# Mutations in a minibinder against a Citrobacter UspA domain-containing protein

The binder covered a β-strand near the C-terminus of a Citrobacter UspA domain-containing protein, along with a neighbouring helix and the target's N-terminus. All structures and binding changes described here were computational predictions, not experimental observations.

Target sequence: MHMYKHALLLVQNEIDGVLLLHHAERLAKEMGTQITLGHISSDYRELDYTSDALTRDRQSHEVIEAKAMLSRLAESSSIHVQVKSIISIQRFKDVEAVIQHEDIDLVMLGHKNRLFGVFSSFSFEFINHLSVDVLIKHISTP

Starting binder, 65 residues: MEEHKTFILENKNYRLTIEIIGRYIFLRLTDKAIYGPGEEAPNVVTDDEENFKLVLSFHLKKMFQ

Backbone model:
């Protein structure tokens, strides 16, 4: 019997986000689970010792688009959800910091890379690096 | 009453635990070099047979490699 108090949904695109939210609504109704929608964006400014205006513009546009996506998902949800844009150099360390600071006890991910016998996706890295349970949801694509 | 099944496969270095509770499958591979007695690694959780097979395959490869 597992009771989750606060789930972090890591959303990469809006279609996957809708599917993950659908399942998160069950958790909120059945267990009172608090839901946070998150997106991980790369911070090229701290990775690039010398940066230019085009790189900074691309970074800013990516973050703005991600926040707009998270807002649309939150508005479409039947439950109240929090949103969090995570700008990251070291994705797993930065996500782990969020987990600790926000008292997250479940991370939810979609999984698109289903090469048989090979587990080479974003989801696999989270299995190996996070300190909390990870729920992997199958996301069917045409 | 919900179905609750537990399977454990263990060798010198690892303990693989699979719990099935209702529609969810919980898998954890506990590395004994990191975790002490009575401690367990976090779970991978899924309600999808294909995800279960992939995670299990990865855990078995690591356990016996």
């Amino acid at each position: 019997m597992h009771m989750y108090k606060h789930a972090l949904l890591l959303v990469q695109n809006e279609i996957d986000g809708v599917l993950l939210l659908h399942h998160a609504e069950r958790l909120a109704k059945e267990m009172g689970t608090q839901i946070t929608l998150g997106h991980i964006s790369s911070d090229y400014r701290e990775l690039d010792y010398t940066s230019d205006a085009l790189t900074r513009d691309r970074q800013s546009h990516e973050v703005i688009e991600a926040k707009a996506m998270l807002s649309r998902l939150a508005e479409s949800s039947s439950i109240h959800v929090q949103v969090k844009s995570i700008i990251s150099i070291q994705r797993f360390k930065d996500v782990e910091a969020v987990i600790q600071h926000e008292d997250i006890d479940l991370v939810m991910l979609g999984h698109k890379n289903r090469l048989f016998g090979v587990f080479s996706s974003f989801s696999f890295e989270f299995i190996n690096h996070l300190s909390v349970d990870v729920l992997i949801k199958h996301i069917s694509t045409p | 009453m919900e179905e609750h099944k537990t399977f454990i496969l263990e060798n010198k270095n690892y303990r693989l635990t699979i719990e099935i509770i209702g529609r969810y499958i919980f898998l954890r591979l506990t590395d004994k070099a990191i975790y002490g007695p009575g401690e367990e690694a976090p779970n991978v959780v899924t309600d999808d047979e294909e995800n279960f097979k992939l995670v299990l395959s990865f855990h078995l490869k690591k356990m016996f490699q």

In the starting model, the binder's fourth strand (V44 to T46) paired with the target strand through hydrogen bonds to the backbone of V134 and I136. On either side, binder N43 bonded to target D133, and binder D47 formed a salt bridge with target K137. From the binder's helix, F58 rested against target F124.

## N43E and T46F

The design combining N43E and T46F ranked far worse than the start. Binder N43, in the loop before the pairing strand, had hydrogen-bonded to target D133 and V134, and T46 to the backbone of target I136. The mutant could not be placed reliably. Repulsion between glutamate and D133 was a plausible cause, although the two mutations were not separated.

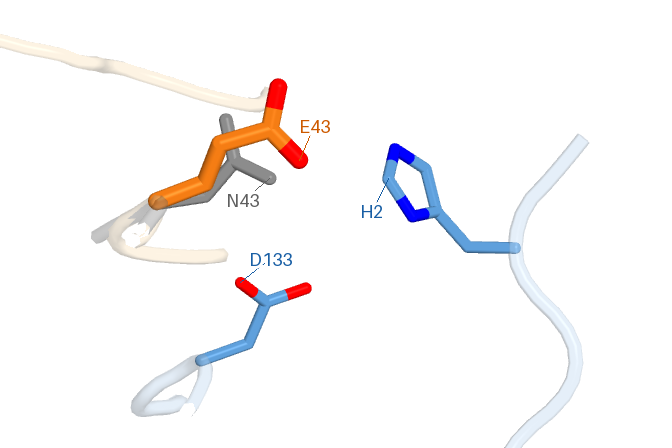
N43E beside target H2 and D133, with the old side chain gray, the new one orange and target residues blue. Only one of the repeated predictions is pictured each time, with dashes for its possible hydrogen bonds; the text goes by what most predictions agree on, which may be fewer bonds.

## E19D and F58I

E19D with F58I brought a large predicted loss. Binder E19, on the second strand, had only grazed target H2, whereas F58 had lain against target F124. No dependable complex emerged. Removing an aromatic pairing may have mattered more than shortening a peripheral acid.

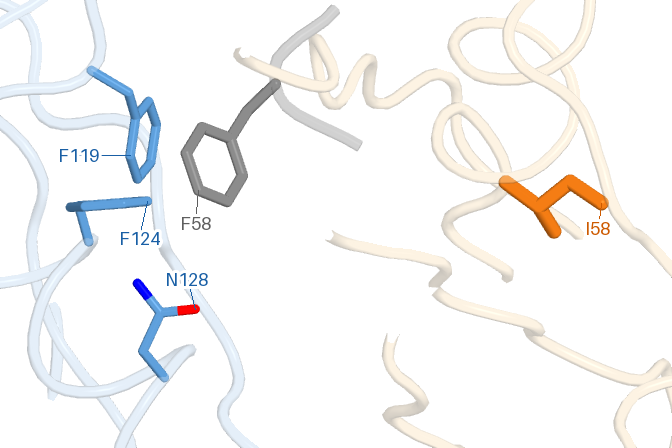
F58I laid onto the earlier design's pose, near target F119, F124 and N128.

## F26L and V45I

The ranking was essentially unchanged by F26L and V45I. On the binder's third strand, leucine lost the contact F26 had made with target H2. Binder I45 kept the backbone pairing and touched target D133 and L135. Elsewhere, binder Y24 reached target M1, while N51 lost its hydrogen bond to target I136. These small changes may have cancelled out, and neither mutation was kept.

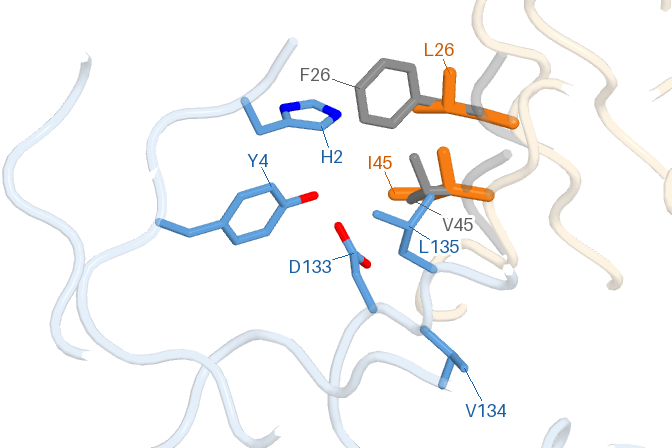
V45I and F26L with target H2, Y4, D133, V134 and L135.

## S57T and K61L

S57T and K61L together ranked level with the start. Neither helix position held a lasting target contact before or after, which probably explained the tolerance. A new contact between binder I21 and target M1 brought no evident benefit.

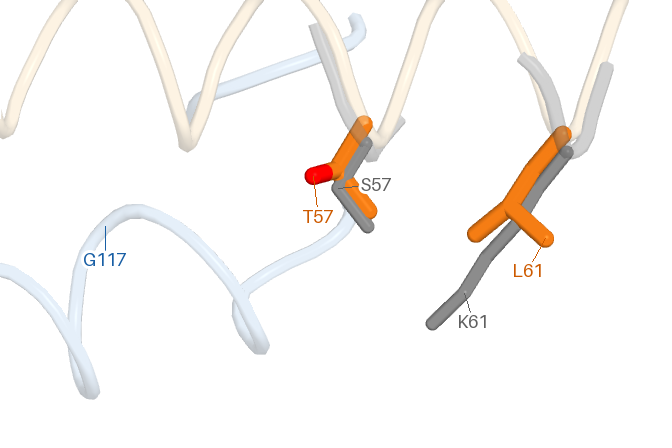
S57T and K61L, shown with target G117.

## T46F and D48Q

Pairing T46F with D48Q produced neither a predicted gain nor a loss. Binder F46 replaced a hydrogen bond to target I136 with packing against it, and loop residue Q48 stayed against target H138. Binder N51 also lost its bond to I136. This tolerance of F46 pointed to N43E as the likelier cause of the earlier loss.

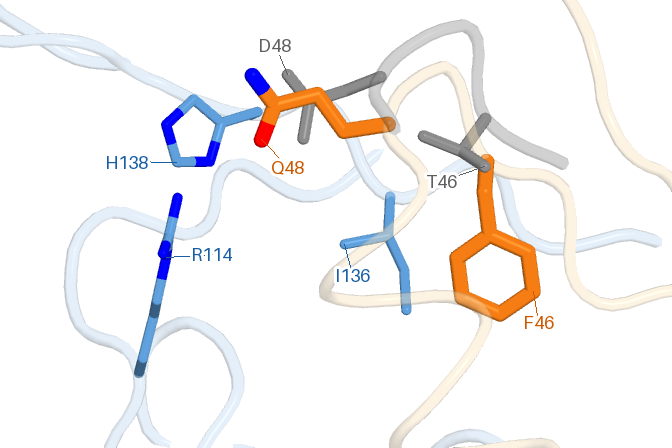
T46F and D48Q among target R114, I136 and H138.

## K62H

K62H left the ranking about where it was. The binder's helical lysine had only brushed target N128, and histidine found no regular partner, so there was apparently little to lose. Binder F58 picked up a contact with target F116, but the start remained the best design so far.

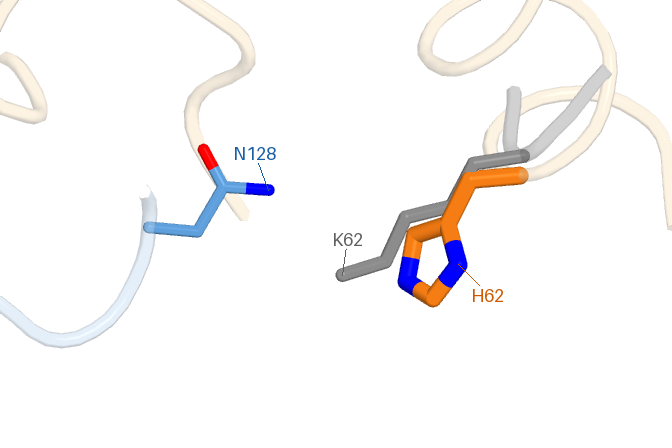
K62H near target N128.

## N43K

On its own, N43K ranked far worse. The binder no longer had a well-defined position on the target, even though lysine offered a charge complementary to target D133. This suggested that the site depended on the short reach and hydrogen-bond geometry of asparagine, which an opposite charge could not replace.

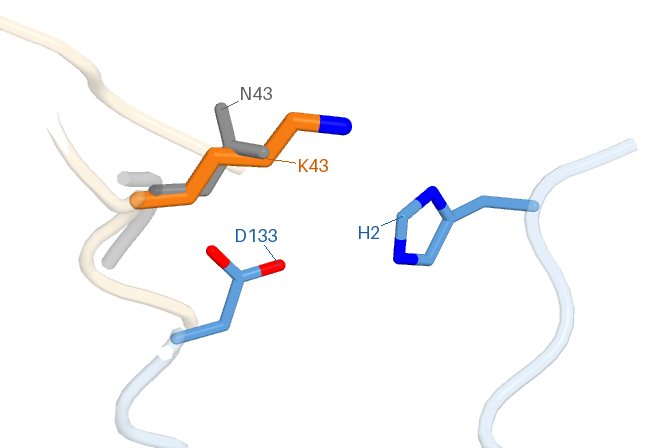
N43K with target H2 and D133.

## V45W

A predicted loss followed V45W. Binder V45 had sat in the middle of the pairing strand, against target V134 and L135. With tryptophan the docking became uncertain, possibly because the bulky indole could not settle there while the backbones stayed paired.

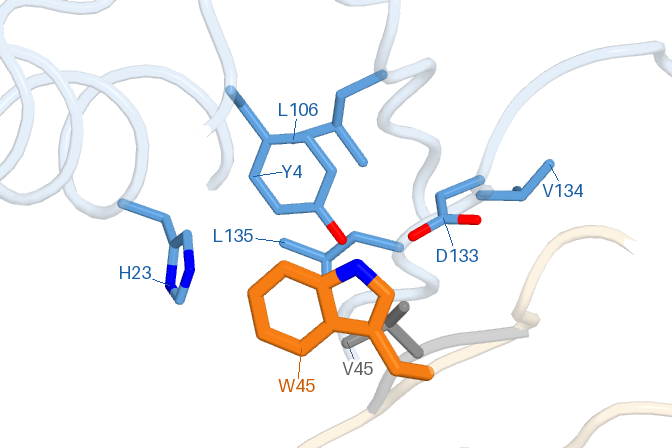
V45W amid target Y4, H23, L106 and D133 to L135.

## F26R and N51Y

The design carrying F26R and N51Y ranked worse than the start. Binder F26 had leaned on target H2, and helix residue N51 had bonded to the backbone of target I136. No trustworthy arrangement was found for the mutant. Either the new charge or crowding by tyrosine could have been responsible.

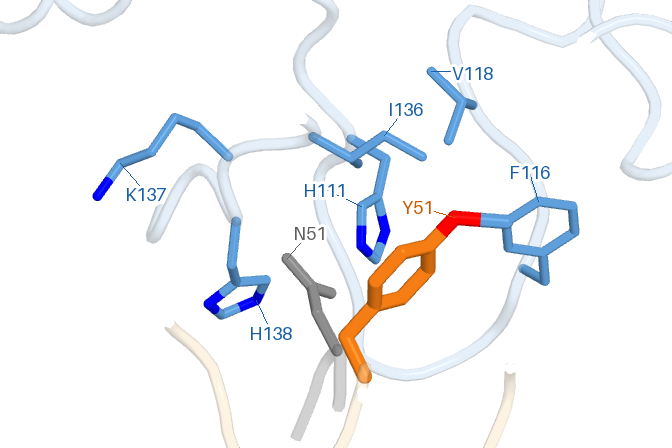
N51Y with target H111, F116, V118 and I136 to H138.

## V45F

V45F also gave a predicted loss. Valine's strand pairing and contacts with target V134 and L135 gave way to an uncertain placement. As with tryptophan, the starting binder seemed to accommodate an aromatic ring here poorly.

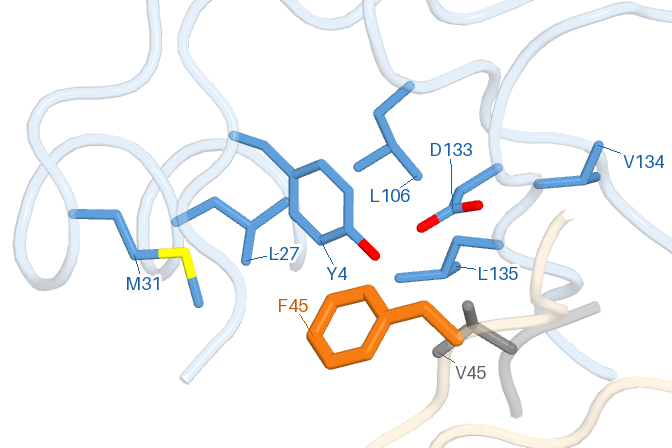
V45F among target Y4, L27, M31, L106 and D133 to L135.

## N43P and D47E

With N43P and D47E, the binder ranked far worse. These loop positions had supplied the hydrogen bonds to target D133 and V134 and the salt bridge to target K137, and the mutant could not be docked convincingly. Glutamate preserved the charge, whereas proline lacks both a backbone NH and a polar side chain, making it the stronger suspect.

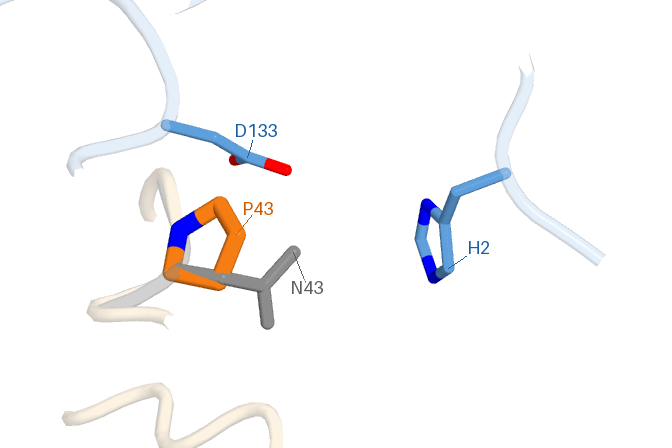
N43P superimposed on the earlier design's pose, beside target H2 and D133.

## N43Q and E50K

The predicted loss from N43Q and E50K was large. Binder E50, on the helix, had scarcely met target H138, while N43 had been closely engaged with target D133. The complex was again poorly defined. Even one extra methylene may have misplaced the amide, though the charge reversal could have contributed. The start was still the best design so far.

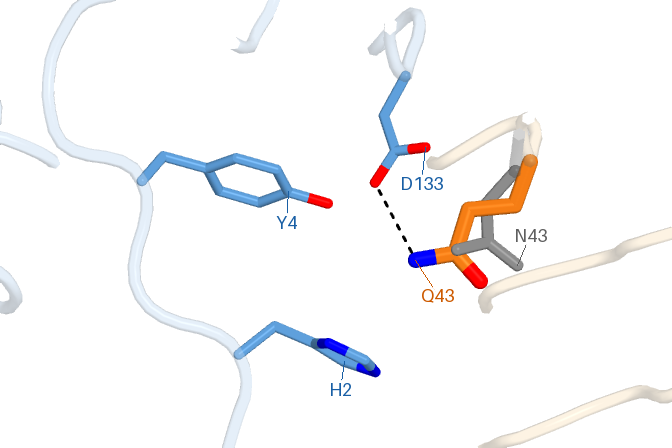
N43Q near target H2, Y4 and D133.

## V45L and H59F

V45L with H59F ranked better than the start, and both were carried forward. Binder L45 kept the strand pairing and added target D133 to its contacts. On the helix, H59 had lacked a stable partner, but F59 met target F124 and N128. Binder I21 and Y24 reached target M1 and L135, respectively, while N51 lost its hydrogen bond. Broader hydrophobic packing probably helped, but neither mutation could be credited alone.

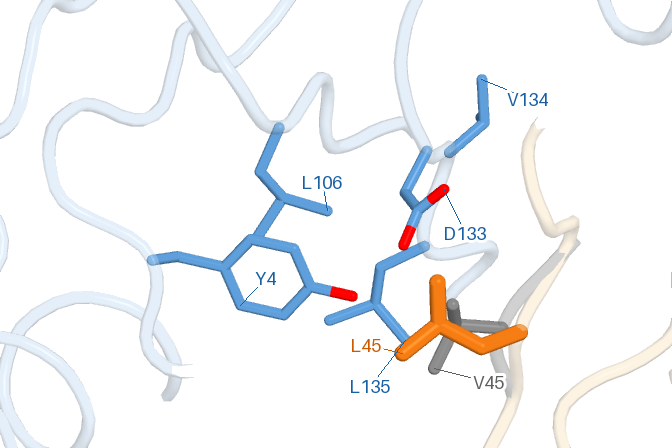
V45L with target Y4, L106 and D133 to L135.

## F58I and F59L

Against the new best design so far, F58I and F59L ranked worse and were dropped. Binder I58 still touched target F124, but L59 lost target F124 and N128 and only skimmed I127. Binder L45 gained target Y4, while I21 lost target M1. The smaller aliphatic side chains apparently covered the target helix less well than the rings.

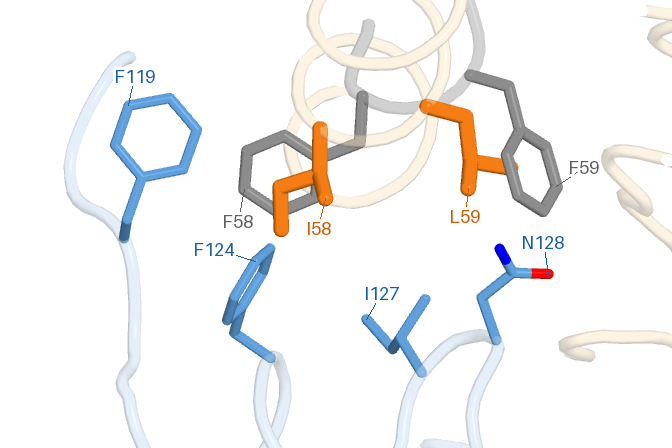
F58I and F59L beside target F119, F124, I127 and N128.

## L45I and N51S

L45I and N51S delivered a large predicted gain, giving a new best design so far. Binder I45 kept the backbone pairing and packed against target Y4 and L135. Where N51 had merely touched target I136, S51 hydrogen-bonded to target H111 and the backbone of I136 and H138. Binder D48 and E50 also made new contacts with H138, although I21, Y24 and T46 lost interactions. Serine's small hydroxyl plausibly let this end of the helix sit closer, but its effect was not isolated.

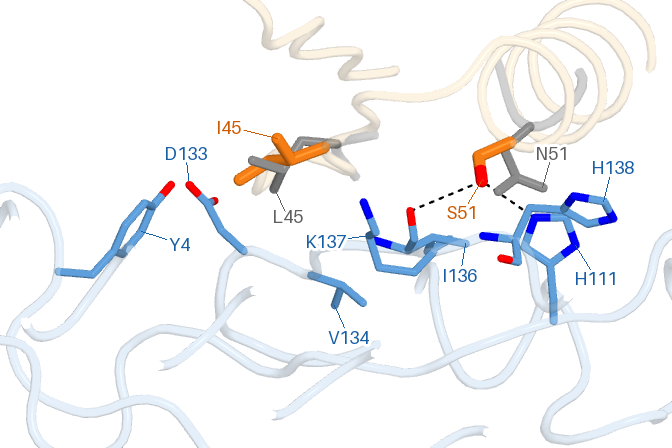
L45I and N51S with target Y4, H111, D133, V134 and I136 to H138.

## I45F

I45F ranked better than the best design so far and was kept. The ring retained the strand pairing and the contacts with target Y4 and L135, and added target L106 and V134. Binder T46 regained its bond to target I136. Phenylalanine here had ranked worse in the starting binder, so its benefit evidently depended on S51, F59 or both, perhaps because they steadied the binder in a position where the ring fitted.

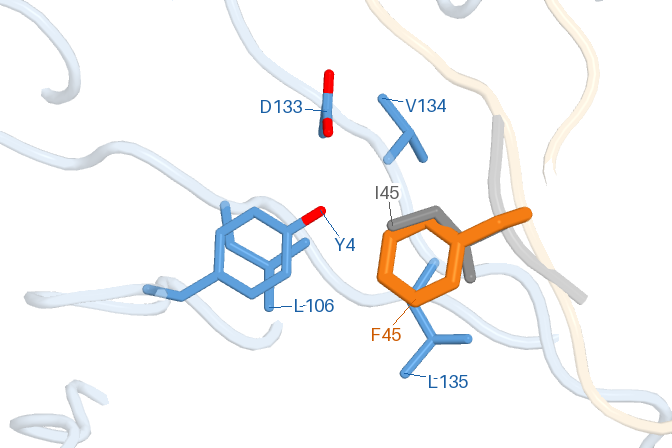
I45F amid target Y4, L106 and D133 to L135.

## The resulting design and the target's preferences

The best design overall carried V45F, N51S and H59F. It ranked far better than the start, and its interface was predicted with confidence.

Final sequence: MEEHKTFILENKNYRLTIEIIGRYIFLRLTDKAIYGPGEEAPNVFTDDEESFKLVLSFFLKKMFQ

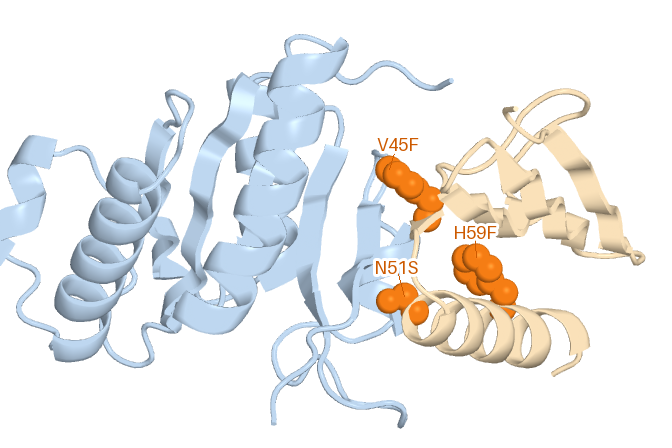
The whole final complex, with the target pale blue, the binder pale orange and side chains that differ from the start as orange spheres.

The predictions favored a binder strand paired with target V134 and I136, flanked by binder N43 bonding to target D133 and an acid at binder position 47 facing target K137. On the binder's helix, they favored a small hydrogen-bonding serine at 51, near target H111 and H138, and aromatic rings at 58 and 59 against target F124. Binder position 45 suited a hydrophobic side chain, with phenylalanine preferred only once S51 and F59 were present.

The substitutions tried at binder positions 46, 48, 57, 61 and 62 could be tolerated without benefit. The predictions argued against replacing N43, exchanging the helix's phenylalanines for aliphatic residues, combining R26 with Y51, and placing a large ring at 45 in an otherwise unchanged binder.